# Reading a nanobody interface through its substitutions

The target is a helix-turn-helix domain-containing protein from Ligilactobacillus ruminis.

Target sequence: MLNLNELKAERIRRGYSVEGLAQKMGHRKDWIYRRESGQATLGAYEFIEICQAMGCTEEETFSLFARLSHNWDKKGEDNLIHQ

Starting nanobody, numbered sequentially rather than by an antibody scheme: EVQLVESGGGLVQAGGSLRLSCAASGSISDFLYSRWYRQAPGKQRELVASIGLLFSPKYVDSVKGRFTISRDNAENTLYLQMNSLKPEDTAVYYCWDFPWDPDAPGYWGQGTQVTVSS

A model of the two together, with the target as the first chain:
């Protein structure tokens, strides 16, 4: 199960409101809220597009998914993945 | 259980080409991030190329312009096209895949040997 609170925290850290980010992506104003709250399914495509809209690099995007992931330590990827 | 299996390695003359494939033996959901690594004898495993969903491929400087990473999502297969091979490209090549599954680890392949003779 994804830790969607990490997605919300990252959005807030980057200074985006839920409505503002949804509008930037061309979606209805509740689109981000529904995915952060679990009311709508968050798929891989939507996750990447959200990250791109927030200006995340590929490394930042992957690191954020690691934070949403149940198996944080499985990332044994630390130095290799973050290159 | 998911396993990644590399193929396409072998012995080739310098200047030649090889195409590596990495296929999943099980059902993998949408890919998120895939990589090729290589390890020469007595050296640490190093990143060669990476490709993330909706991102442009990335390469280490030593292979730029010679290697191309690609992924066929319909076949759930990762590729590395290697052109203008040099003796220093000799290594065991490993694929790595990290799927959209918060409970799955990143998966490693078993490796395939590439040997480039001068």
């Amino acid at each position: 199960m994804l830790n969607l609170n990490e997605l919300k925290a990252e959005r807030i850290r980057r200074g985006y409101s839920v409505e503002g980010l949804a509008q930037k992506m061309g979606h209805r104003k509740d689109w981000i809220y529904r995915r952060e709250s679990g009311q709508a399914t968050l798929g891989a495509y939507e996750f990447i597009e959200i990250c791109q809209a927030m200006g995340c690099t590929e490394e930042e995007t992957f690191s954020l998914f690691a934070r949403l992931s149940h198996n944080w330590d499985k990332k044994g990827e630390d130095n290799l993945i973050h290159q | 259980e998911v396993q990644l299996v590399e193929s396409g390695g072998g012995l080739v003359q310098a200047g030649g080409s090889l195409r590596l494939s990495c296929a999943a033996s099980g059902s993998i959901s949408d890919f998120l991030y895939s990589r090729w690594y290589r390890q020469a004898p007595g050296k640490q495993r190093e990143l060669v190329a990476s490709i993330g969903l909706l991102f442009s491929p990335k390469y280490v400087d030593s292979v730029k312009g010679r290697f191309t990473i690609s992924r066929d999502n319909a076949e759930n297969t990762l590729y590395l096209q290697m052109n203008s091979l040099k003796p220093e490209d000799t290594a065991v090549y490993y694929c790595w895949d990290f799927p959209w599954d918060p409970d799955a680890p990143g998966y490693w392949g078993q490796g395939t040997q590439v040997t480039v003779s001068s």

Every structure here is computed, not measured, as is every verdict on whether binding rises, falls or holds steady.

## CDR3 and CDR2

Problem: Hypothetically, would F98L, P99Y, D103Y and G106S together make the starting nanobody better or worse at binding?

Solution: Better, by prediction, and this candidate becomes the template that later substitutions build on. Binder Leu98 reaches target Phe62 as well as Phe65, where Phe98 met only Phe65. Binder position 103 trades a hydrogen bond with target Asn71 for one to the backbone of Met1, while Tyr99 and Ser106 only graze the target. Binder Trp100 also gains a hydrogen bond to the target's Leu42 backbone, and Pro105 settles against Phe65. Fuller coverage of the two phenylalanines may help, but no single substitution can take the credit.

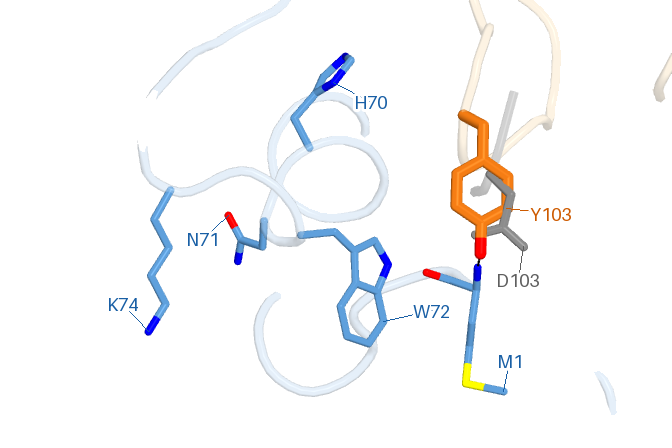
D103Y near target Met1, His70 and Asn71, with the old side chain in gray, the new one in orange and target residues in blue. These views use one predicted model apiece and draw its polar contacts as dashes; the text goes by what most predictions agree on, which may be fewer bonds.

Problem: Where does a candidate with Y33F, S50R, L53R and F55K stand relative to the template?

Solution: Far behind, in the model. Binder Arg50 forms salt bridges with target Glu58 and Glu59, and Phe33 keeps the contacts of Tyr33 while adding Thr61. In CDR2, however, Leu53 and Phe55 both covered target Ile48, and neither Arg53 nor Lys55 does. Binder Leu54 also loses its backbone hydrogen bond to Gln52. The new charge pairs probably cannot repay the lost hydrophobic packing.

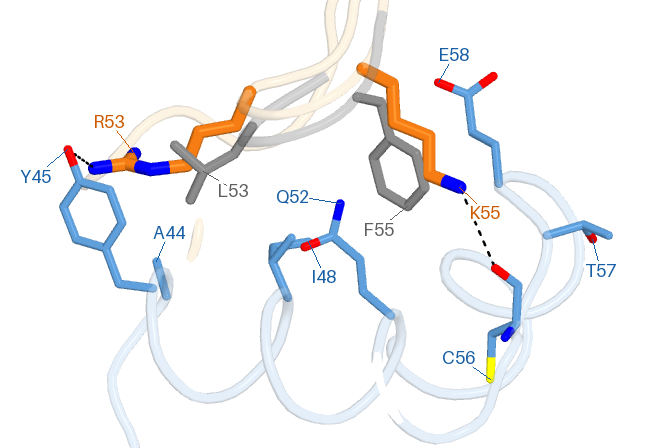
F55K and L53R beside target Ala44, Tyr45, Ile48 and Glu58.

## Around target Phe62 and Phe65

Problem: What effect does R35V, in CDR1, have on how well the binder recognises the target?

Solution: Predicted recognition suffers. Binder Arg35 only brushes target Phe62, and Val35 makes no lasting contact. The binder shifts, with its Tyr33 and Tyr37 picking up target Leu80 and Asn79 while Leu98 leaves Phe62. A long positive side chain may help orient the binder near the acidic Glu58 and Glu59, though its direct contacts explain little.

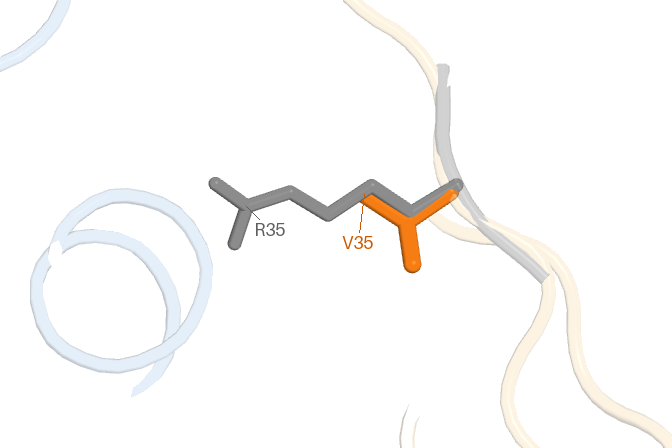
R35V with the two designs superimposed and no target residue near enough to draw.

Problem: Does Y99F, in CDR3, make the binder stickier?

Solution: No, it is predicted to be about equally sticky, so the template keeps Tyr99. Either ring merely skims target Phe65, which suggests the hydroxyl has little to do here.

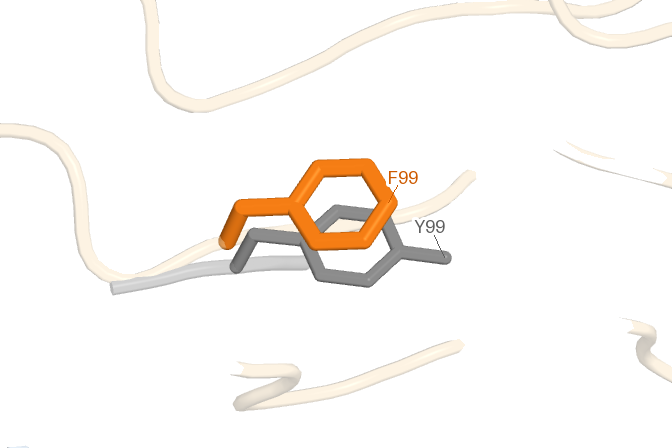
Y99F, with no target residue near enough to draw.

Problem: How does a candidate with Y33K, in CDR1, bind compared with the template?

Solution: It is predicted to bind more tightly and becomes the new template. Binder Tyr33 lay against target Glu58 and Phe62. Lys33 keeps the Phe62 contact and forms a salt bridge with Glu58, while binder Asp30 gains a contact with Ala44. Lysine plausibly suits this boundary because its carbon chain can rest on a ring while its charged tip meets an acid.

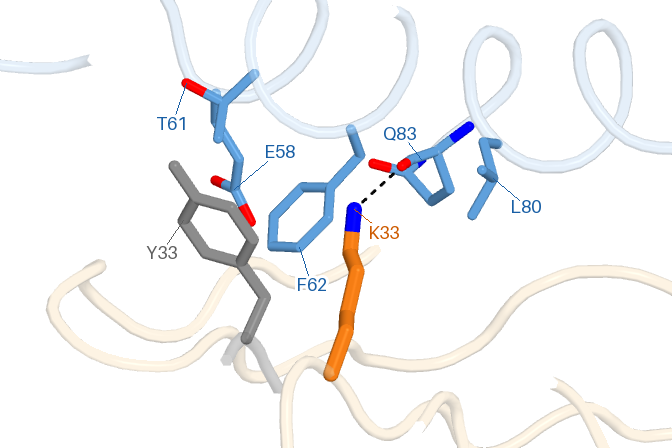
Y33K among target Glu58, Thr61 and Phe62.

Problem: What would you expect W100F, in CDR3, to do to binding strength, if anything?

Solution: Probably nothing, going by the model, and Trp100 stays for now. Binder Phe100 fits the same hydrophobic patch of target Leu2, Leu42, Gly43, Ala44, Phe47 and Phe65. It lacks tryptophan's hydrogen bond to the Leu42 backbone, so the packing seems to matter more than that bond.

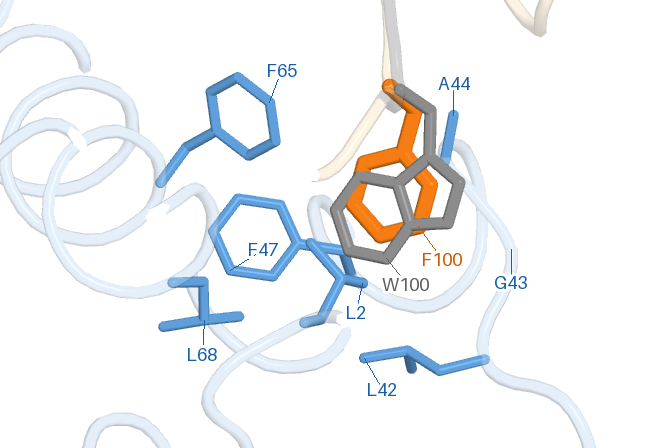
W100F surrounded by target Leu2, Leu42, Ala44, Phe47 and Phe65.

## The face around target Ile48

Problem: Would a candidate carrying L32K, L53P and Y99G be worse or better than the template at holding the target?

Solution: Much worse, by prediction. In the template, binder Leu32 nestles among target Ala44, Ile48, Phe62 and Phe65, and Leu53 covers Ala44 and Ile48. The candidate docks differently: Lys32 hydrogen-bonds to the target's Gln52 backbone, Pro53 just reaches Gln52, and Gly99 has no lasting contact. Removing two leucines from a hydrophobic surface is the likely cause, though the three substitutions cannot be separated.

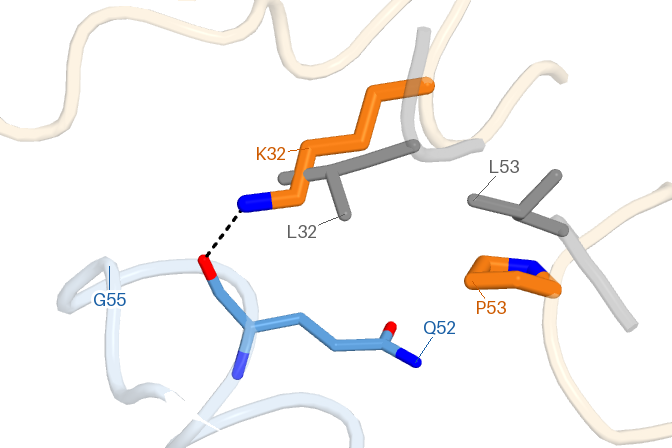
L32K and L53P near target Gln52 and Gly55, with the two designs superimposed.

Problem: Where does F55Y, in CDR2, place the binder relative to the template?

Solution: Level with it in the prediction, so Phe55 is kept. Binder Tyr55 preserves the ring's contacts with target Ile48, Glu58, Thr61 and Phe62, adding a contact with Gln52 and a hydrogen bond to Thr61. A new hydrogen bond need not be a net gain, perhaps because both partners must give up water to form it.

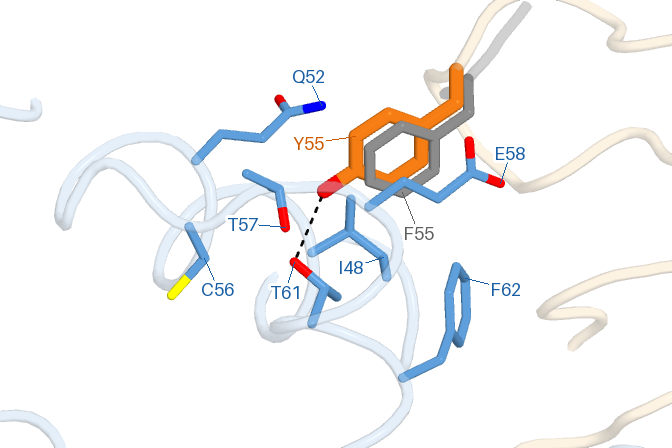
F55Y beside target Ile48, Gln52, Glu58, Thr61 and Phe62.

## CDR3 and the target's N-terminus

Problem: How does P102R affect recognition of the target?

Solution: Predicted recognition looks essentially the same, and the template is unchanged. Binder Arg102 lies against target Met1 and Leu2, as Pro102 does, but loses the backbone hydrogen bond with His70. Its neighbours adjust: binder Tyr103 leaves Met1 and His70 for Asn71, and Ala104 replaces Pro105 against Phe65. This edge of the interface seems able to trade one contact for another.

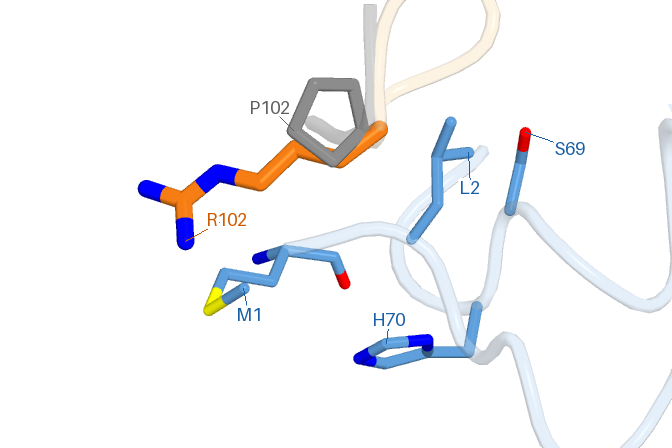
P102R near target Met1, Leu2, Ser69 and His70.

Problem: Do R35W, D101W, P102N and Y103L together make the binder stickier?

Solution: No, it is predicted to be far less sticky. None of the four new residues holds a lasting contact. The binder loses the light touches of Arg35 and Asp101, the hold of Pro102 and Tyr103 on target Met1, Leu2 and His70, and the contact of Pro105 with Phe65. Three consecutive substitutions may reshape the loop, but replacing Arg35 has already proved costly alone, so the blame could be shared.

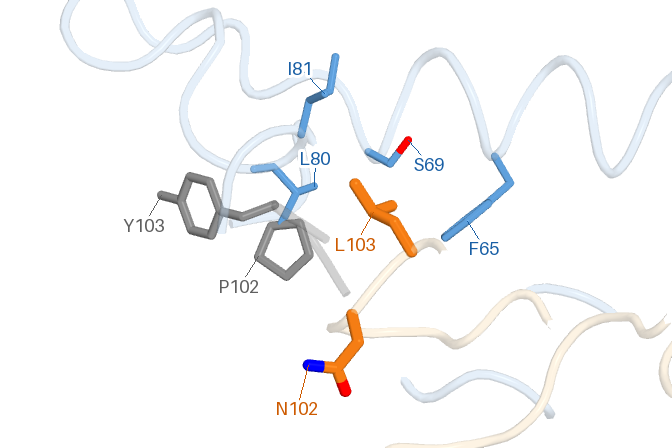
P102N and Y103L with target Phe65, Ser69, Leu80 and Ile81, the two designs superimposed.

## Where CDR1 and CDR2 meet the target's helices

Problem: How does a candidate with G52H, in CDR2, bind compared with the template?

Solution: Much more weakly, in the model. Binder Gly52 only grazes target Glu58, whereas His52 presses against it and forms a hydrogen bond. Yet the binder shifts: its Asp30 and Leu32 lose target Ala44, and Pro105 loses Phe65. New contacts with target Glu49, Lys75 and Glu77 apparently do not compensate. Glycine probably leaves the room needed for a close approach.

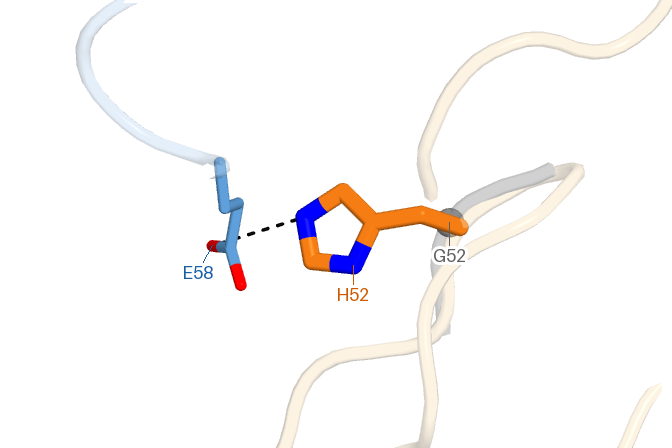
G52H next to target Glu58.

Problem: What would you expect L32E, in CDR1, to do to binding strength?

Solution: Probably weaken it greatly. The model finds no reliable placement for this candidate, so there are no new contacts to read. Binder Leu32 sits among target Ala44, Ile48, Phe62 and Phe65, where a carboxylate would presumably be cut off from water without a positive partner.

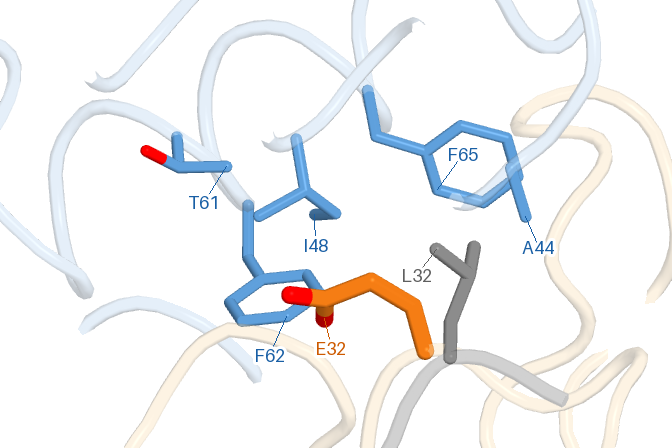
L32E overlaid on the template's pose, among target Ala44, Ile48, Phe62 and Phe65.

## The acidic pair and the hydrophobic patch

Problem: Suppose the template takes on K33G, K58R and W100F together: would it grip the target worse or better?

Solution: Better, by prediction, and this candidate is the new template. Binder Gly33 gives up lysine's salt bridge to target Glu58, but binder Arg35 now pairs with both Glu58 and Glu59 and rests against Phe62. The binder's Arg58 keeps the salt bridge its lysine made with target Glu58, and Phe100 keeps tryptophan's packing. Binder Leu32 and Phe55 lose Phe62, and Leu98 loses Phe65.

W100F alone made no clear difference, which points toward the other two substitutions or the combination. One reading is that shrinking position 33 lets Arg35 take over the job of meeting the acids.

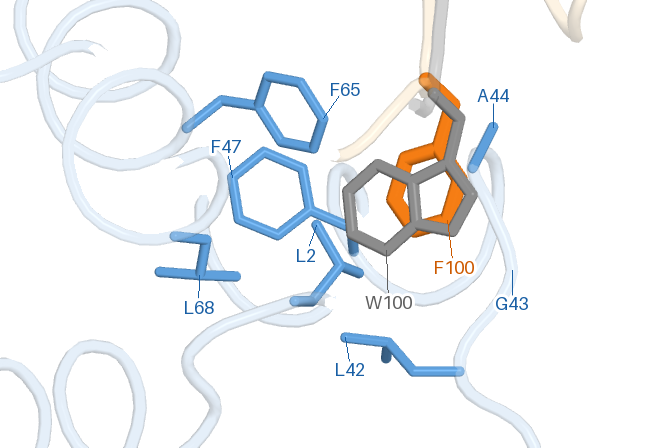
W100F among target Leu2, Leu42, Ala44, Phe47 and Phe65.

Problem: Where does a candidate with S50K, F100I and S106L stand relative to the template?

Solution: Far behind in the prediction, with no trustworthy docking. All three substitutions replace residues with clear contacts: binder Ser50 hydrogen-bonds to target Glu58, Phe100 fills the patch around Phe47, and Ser106 hydrogen-bonds to the Leu80 backbone. Branched isoleucine may fit that patch less well than a flat ring, and the larger residues may crowd the serine sites, but the cause is unresolved.

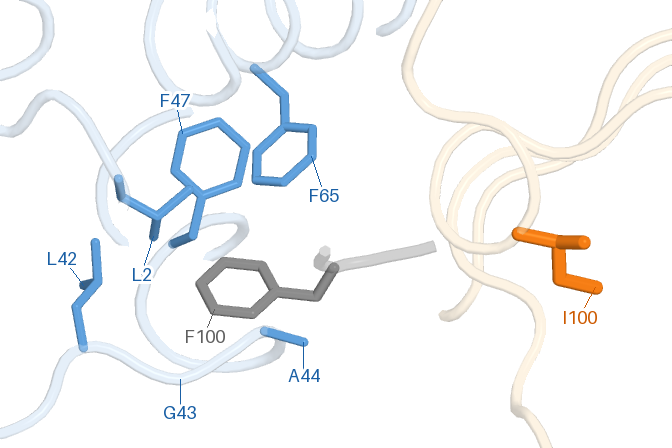
F100I overlaid on the template's pose, near target Leu2, Leu42, Phe47 and Phe65.

Problem: What do I51R, Y99F, P102I and Y103W together do to recognition?

Solution: Predicted recognition suffers badly, and the binder cannot be placed with confidence. In the template, binder Ile51 and Tyr99 hardly meet the target, while Pro102 contacts target Met1 and Leu2, and Tyr103 hydrogen-bonds to the Met1 backbone. Y99F was harmless on an earlier template, so the others are likelier causes. Position 51 usually faces into a nanobody's core, where arginine could disturb CDR2.

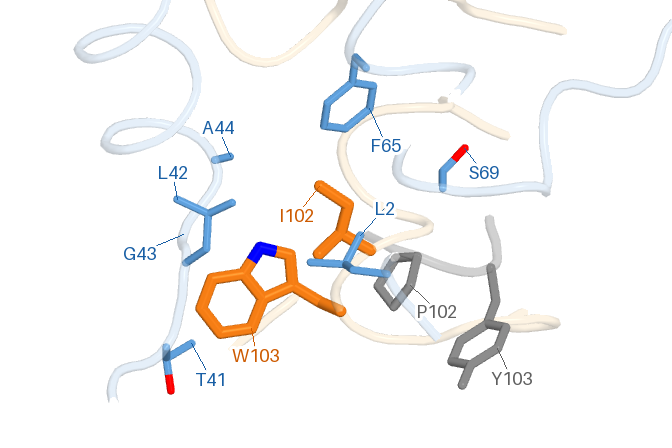
P102I and Y103W near target Leu2, Leu42, Phe65 and Ser69.

Problem: Does L32S make the binder stickier?

Solution: No, it is predicted to be far less sticky, and no dependable binding arrangement emerges. Binder Leu32 bridges target Ala44, Ile48 and Phe65, a span that small, polar serine is unlikely to fill. Since uncharged serine fares poorly just as glutamate does, the site seems to need hydrophobic bulk.

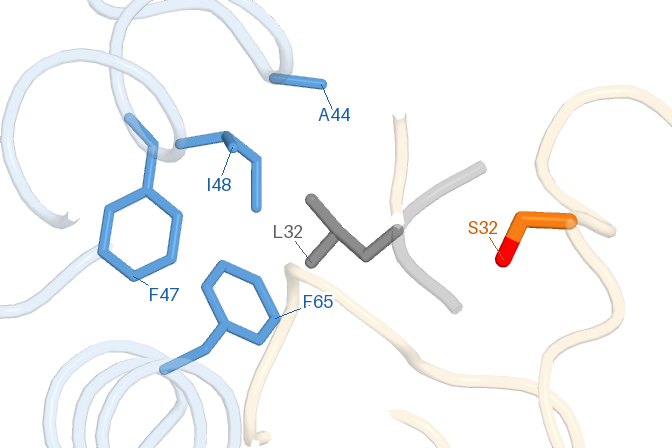
L32S overlaid on the template's pose, near target Ala44, Phe47, Ile48 and Phe65.

## What this target wants

The best design is the template established by K33G, K58R and W100F. It has a confidently modelled interface and is predicted to bind far better than the starting nanobody, from which it differs by Y33G, K58R, F98L, P99Y, W100F, D103Y and G106S.

Final sequence: EVQLVESGGGLVQAGGSLRLSCAASGSISDFLGSRWYRQAPGKQRELVASIGLLFSPRYVDSVKGRFTISRDNAENTLYLQMNSLKPEDTAVYYCWDLYFDPYAPSYWGQGTQVTVSS

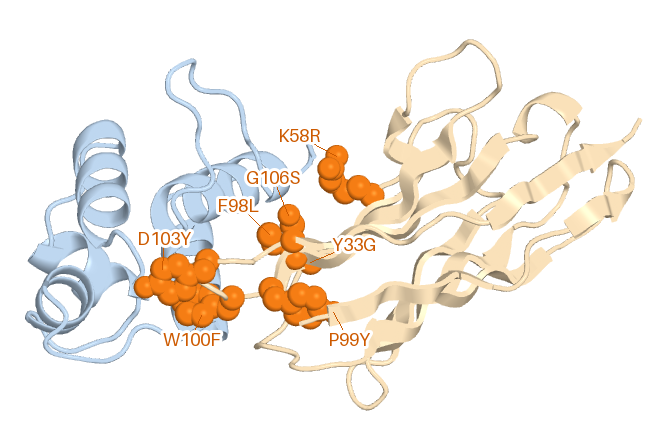
The final complex, with the target in pale blue, the binder in pale orange and side chains that differ from the start as orange spheres.

The predictions favor a hydrophobic centre. Binder Leu32 is the clearest requirement, joined by Leu53, Leu54 and an aromatic ring at 55 around target Ile48. Phenylalanine or tryptophan at binder position 100 suits the patch around target Phe47 and Phe65, while Leu98 covers Phe62 and Leu80.

They also favor positive charge facing target Glu58 and Glu59, supplied by binder Arg35 and Arg58, with small residues alongside at Gly52 and, less certainly, Ser50. Binder position 33 can supply a lysine or, in the final combination, shrink to glycine. Positions 99 and 102 tolerate the single substitutions tried.

The modelled results argue against polar or charged residues at binder position 32, bulk at 52, removal of Arg35, and combinations that trade hydrophobic packing around target Ile48 for extra salt bridges.